The target is calmodulin.

Target sequence: MADQLTEEQIAEFKEAFSLFDKDGDGTITTKELGTVMRSLGQNPTEAELNDMINEVDADGNGTIDFPEFLTMMARKMKDTDSEEEIIEAFKVFDKDGNGFISAAELRHVMTNLGEKLTDDECDEMIREADIDGDGQINYEEFVKMMLSK

Starting minibinder sequence: SRRRRAAMRIGPIMHALEFLVAYEAAMARLRRGRRISPEEMARIHLKFRRFLRRVRRFARDVDDPDGLARLERRKRRQEAKYREIVREFRAQ

Structure prediction before any mutation:
């Protein structure tokens, strides 16, 4: 039921739903359901998507309104906070593909891609990520340690 | 512990960086006259949402007013970038 969701979750679902509500009419197409769910970190199979569509679009009109979407998410949503996603972010900077990035490389990327980190932020991140103090960041191990517990 | 507090500071930064990489790639495509697919927009949205969740968790769990002030400034700047790319996505 919708009251099993927190206000924060409902707001997040509304924001994602609204992103793909092209006409602002309070609906998304059934084609967009998977895309909206993936924007919320869900990974439904094609079969799961088809089952959900059949449950909410019995009339076959090809649209899903927000109350229907919210009800479906309350039943199907799984809490996902995956270390793999953070590891994939690090891989963007691992040019050699060897599982390591240098402290200097990370600092360089952070100063040249978008919003700069402060010197203090960079120093703190490098100090904590460079577990052995050798200037190389084993980011899989760092992410695992950061997310364990 | 000291390491756990540092990890709490780094999480939001990594998600911020992840978002910025996706944002820059999308903006580069737009400058070349290309489109942002719904799937690309979904990935950008997810990365931004994760950043926001980590900032909120930091604010709730870590007693570091200076660190929080820095994250709030970063949040405002990244919100602006996110709104920009949503506008571009809707306009195409």

Every structure described here, and every gain, loss or lack of change, is computed rather than measured.

Q: In the binder's first helix, A7 rests against the target's M146. What does A7L do?

A: Predicted affinity increases, and this variant becomes the working design. The leucine keeps M146 and also reaches the target's E83 and I86, while binder I10 picks up target F90. The larger nonpolar side chain probably fills space that alanine leaves empty.

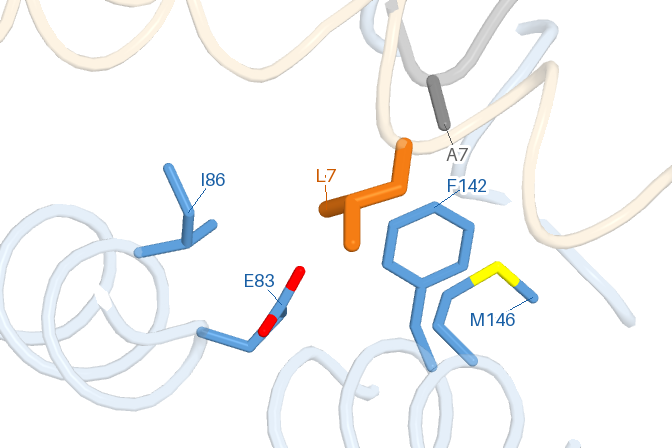
A7L beside target E83, I86, F142 and M146, with the old side chain in gray, the new one in orange and target residues in blue. Throughout, dashed lines are the polar contacts of just the one model drawn; only those that persist from model to model count as bonds in the text.

Q: Further along that helix, E18 contacts the target's A89. How does E18Q fare?

A: It scores below the working design, so glutamate stays. Glutamine touches target I86 and A89 and hydrogen bonds to the E85 backbone, but binder L7 and I10 lose their newly gained contacts. Those losses may outweigh the extra hydrogen bond.

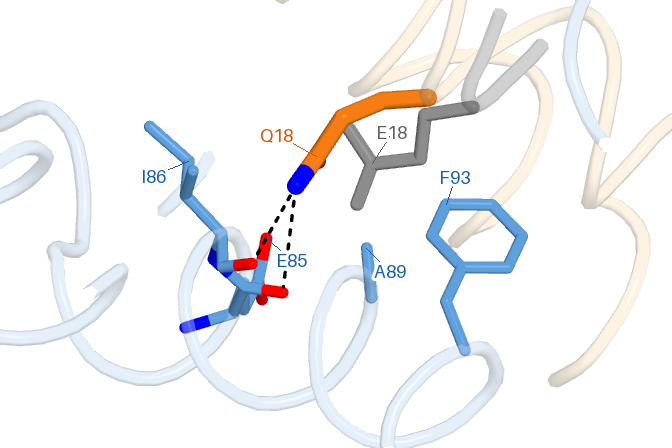
E18Q with target E85, I86, A89 and F93.

Q: R49, in the binder's second helix, forms a salt bridge with target E12 and leans on L40. What happens with R49N?

A: Predicted binding is about the same, and the mutation is not kept. Asparagine only grazes E12. The bridge seems dispensable, perhaps because other arginines on this helix also face acidic target residues.

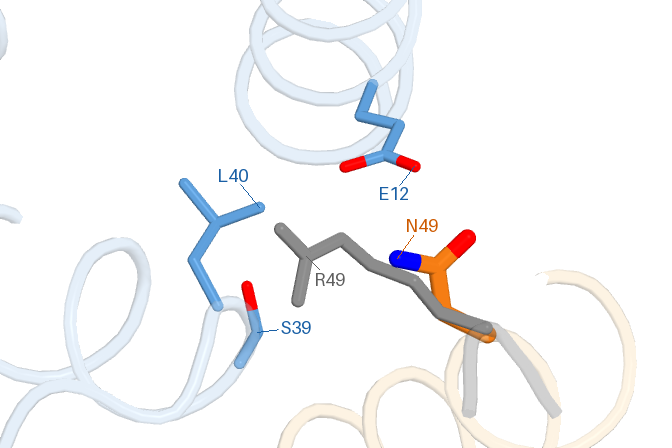
R49N with target E12, S39 and L40.

Q: In the binder's third helix, R74 pairs with target E115, hydrogen bonds to the K116 backbone and contacts L117. What about R74L?

A: This is a far poorer predicted binder, and arginine stays. Leucine makes only faint contact with target L113 and E115, and the binder settles into a different position. A short, nonpolar side chain can supply neither the charge nor the hydrogen bond, which likely anchor the helix to this target loop.

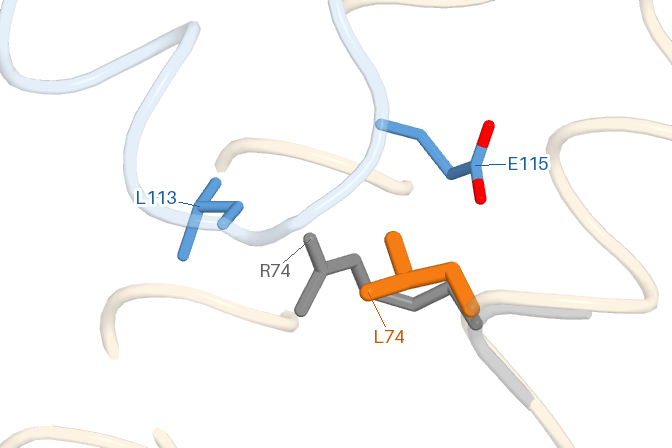
R74L near target L113 and E115, with the old binder overlaid on the new pose.

Q: Back in the binder's first helix, L17 lies against target F93. What does L17Q change?

A: The mutation is predicted to boost binding and joins A7L in the working design. Glutamine keeps F93 and adds target V109 and L113. The binder also moves, bringing its R2 into a salt bridge with target E124 and its R70 against target E115. A polar residue is an unusual fit among these hydrophobic neighbours, so the benefit may come from the overall repositioning.

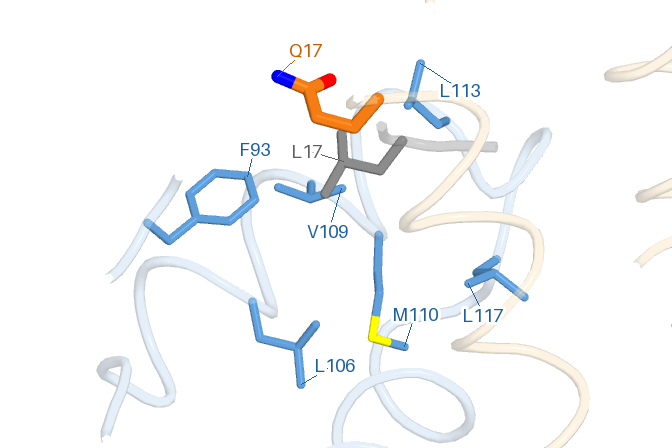
L17Q with target residues including F93, V109, M110 and L113.

Q: One turn away, binder M14 nestles against target A89, F90 and F93. What is the effect of M14G?

A: Predicted affinity decreases sharply, so methionine remains. Glycine just brushes target A89, V92 and F93, and binder Q17 loses F93. Removing the side chain probably leaves a hydrophobic cavity, and glycine may also loosen the helix.

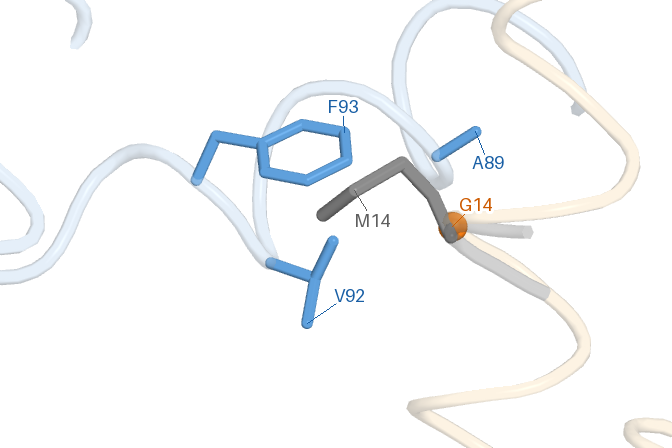
M14G near target A89, V92 and F93, with the old binder overlaid on the new pose.

Q: R9, in the working design's first helix, contacts target M125. How does R9L compare?

A: It scores far below the working design and is dropped. The binder changes position, leaving leucine at the fringe of target L113 and E115, while binder I10 loses target M125 and F142. Arginine may help keep its neighbour seated in that hydrophobic patch.

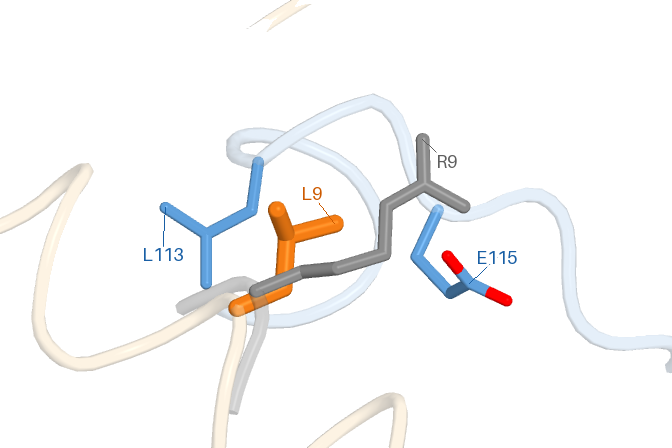
R9L near target L113 and E115, with the old binder overlaid on the new pose.

Q: R70, in the binder's third helix, hydrogen bonds to the backbone of target E115 and K116, lies against E115 and L117, and pairs with E121. What does R70V do?

A: Predicted affinity holds roughly steady, and the working design is unchanged. Valine contacts only target G114. Elsewhere, binder I13 gains target M110 and binder R57 hydrogen bonds to target S82, which may offset the losses.

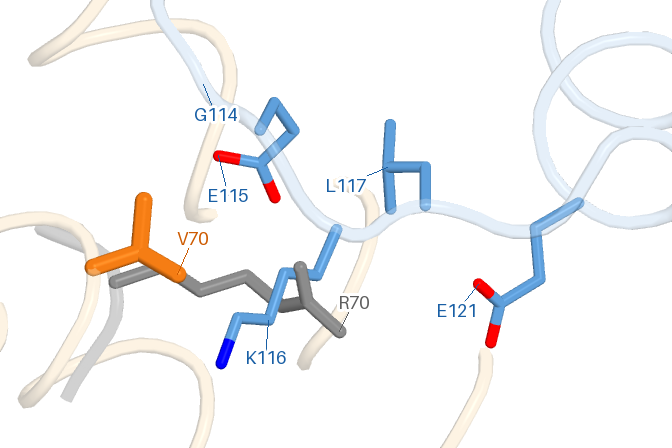
R70V with target G114, E115, K116, L117 and E121.

Q: What if binder R9, which touches target M125, becomes methionine in R9M?

A: This mutation is predicted to diminish binding greatly, and R9 stays. Methionine scarcely reaches target L113 and E115, and binder I10 again loses M125. With both nonpolar replacements faring badly, arginine's charged tip or full length probably matters, although R9 shows no salt bridge in the working design.

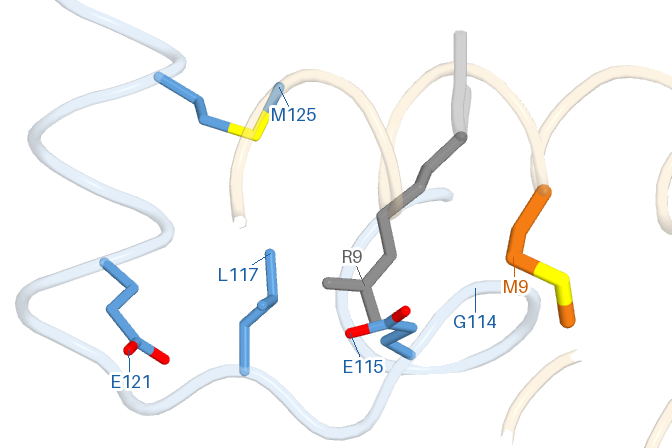
R9M with target G114, E115, L117, E121 and M125.

Q: Binder M14 sits among target A89, F90 and F93. How does M14W fare there?

A: The variant is a much poorer predicted binder and is set aside. Tryptophan contacts target I86, A89 and V109 but neither phenylalanine, and the binder is displaced. Together with the glycine result, this suggests a site suited to a flexible, medium-sized side chain.

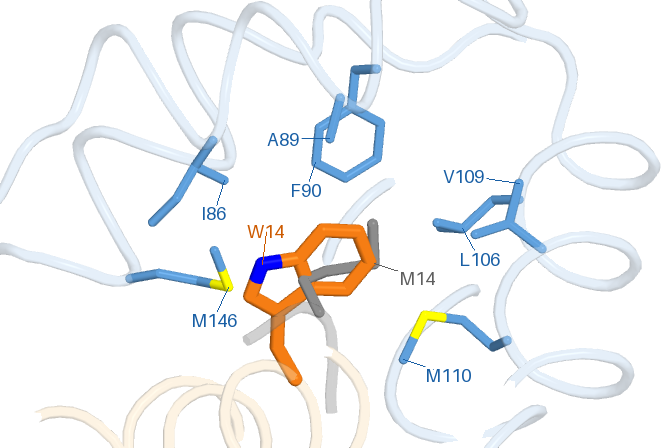
M14W with target residues including I86, A89, F90 and V109.

Q: R56, in the binder's second helix, forms salt bridges with target E8 and E12. What follows from R56F?

A: It scores about level with the working design and is not carried forward. Phenylalanine only skims E8, while binder L7 gains target V143. As at position 49, the bridges seem to add little, perhaps because water competes for these charges.

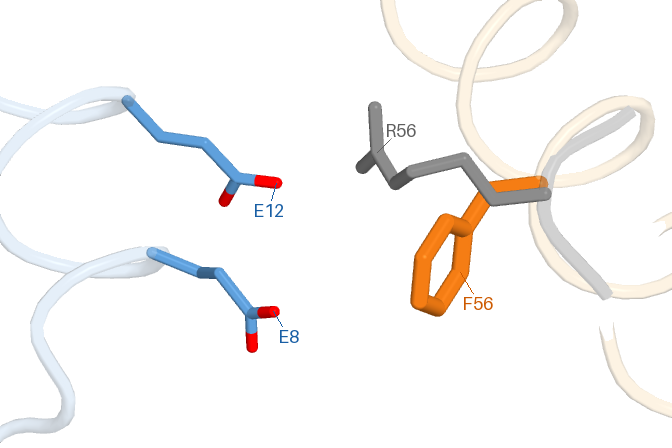
R56F with target E8 and E12.

Q: H15, in the binder's first helix, rests on target E85 and I86. What does H15N do?

A: Predicted affinity decreases steeply, and histidine is retained. The variant cannot be placed reliably on the target, so there are no trustworthy contacts to explain the result. Asparagine may be too short and polar to cover the same surface.

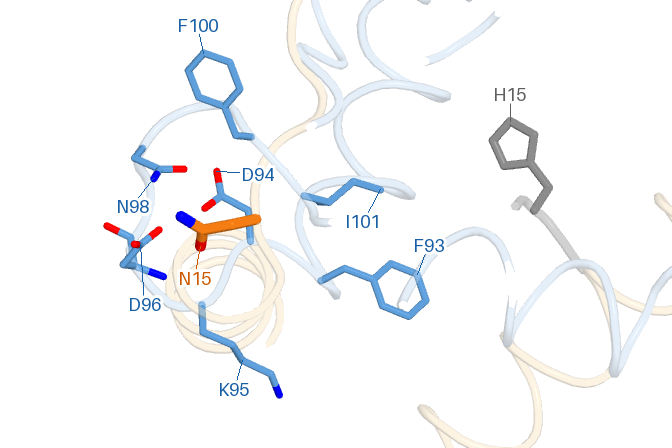
The H15N variant overlaid on the earlier design's pose, with target residues including F93, D94, K95 and F100.

Q: And how does H15M fare at the same binder position, where histidine meets target E85 and I86?

A: Predicted binding is essentially unchanged, so H15 stays. Methionine keeps both contacts, and binder M14 gains target V109. Compared with asparagine, this suggests that reach and contact surface count for more than the histidine ring itself.

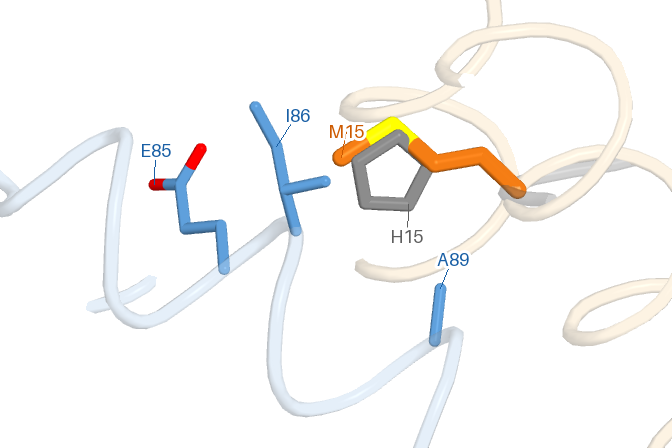
H15M with target E85, I86 and A89.

Q: In the working design, E18 touches target A89 and lies near the target's E88, another negative charge. What happens with E18L?

A: It scores far below the working design and is discarded. Leucine contacts target E85, I86 and A89, but the binder moves, and its M14 and Q17 both lose target F93. Both uncharged replacements disturb contacts elsewhere on this helix, so glutamate's charge may help orient it despite the nearby E88.

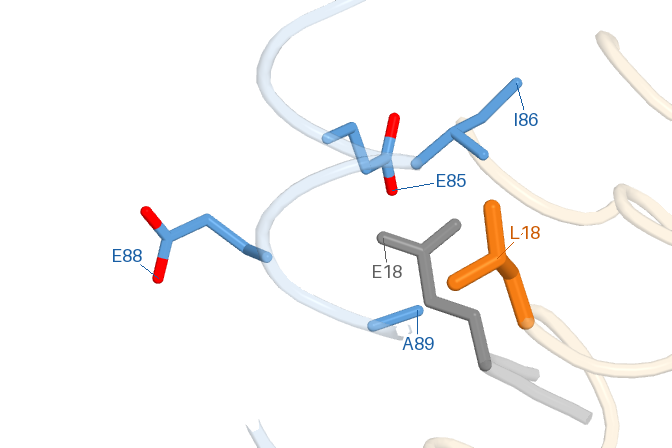
E18L with target E85, I86, E88 and A89.

Q: Binder R70 contacts the target loop from E115 to L117 and forms a salt bridge with E121. What is the effect of R70M?

A: The variant is a comparable predicted binder and is not adopted. Methionine lies along target G114, E115 and L117 without arginine's polar bonds. Since valine is tolerated too, those bonds appear optional.

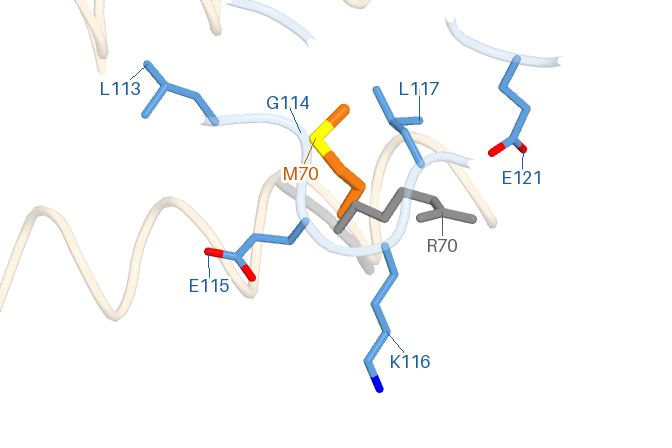
R70M with target residues including G114, E115, L117 and E121.

Q: A22, in the binder's first helix, has no consistent contact with the target. What does A22S change?

A: Predicted affinity hardly moves, and alanine stays. Serine makes no lasting contact either, so this position probably lies outside the interface.

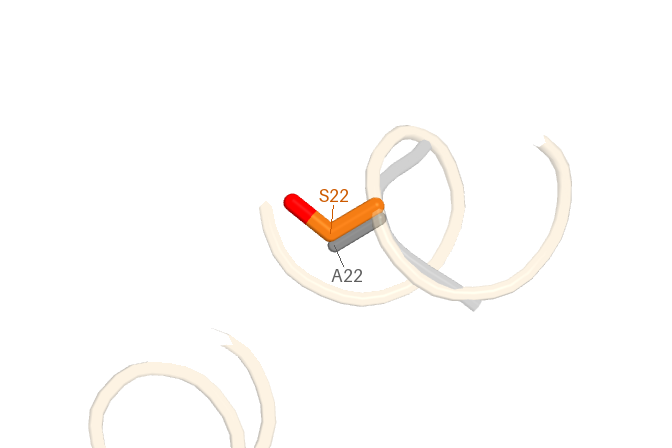
A22S, with no target residue close enough to show.

The best design overall carries A7L and L17Q. It scores far above the starting design, and its interface is predicted with confidence.

Final sequence: SRRRRALMRIGPIMHAQEFLVAYEAAMARLRRGRRISPEEMARIHLKFRRFLRRVRRFARDVDDPDGLARLERRKRRQEAKYREIVREFRAQ

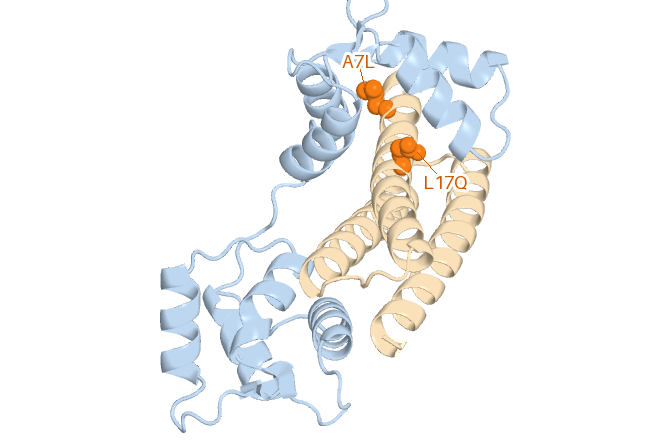
The final complex, with calmodulin in pale blue, the binder in pale orange and the side chains from A7L and L17Q as orange spheres.

Against calmodulin, the predictions favor a binder whose first helix fits closely into the target's hydrophobic surface. Leucine is preferred to alanine at binder position 7, where it ends up against target F142, M145 and M146. Binder I10, never varied, contacts target L106, M110, M125 and F142. Position 14 favors methionine against target F90 and F93, position 15 accepts histidine or methionine over target E85 and I86, and position 17 prefers glutamine to leucine.

The predictions also favor keeping three charged binder residues: R9, E18 and R74, the last paired with target E115. Binder R49, R56 and R70 each tolerate the replacements tried, so a modelled salt bridge alone does not mark a residue as essential. The changes to avoid are glycine or tryptophan at position 14, asparagine at 15, uncharged replacements at 18, and nonpolar replacements at 9 or 74.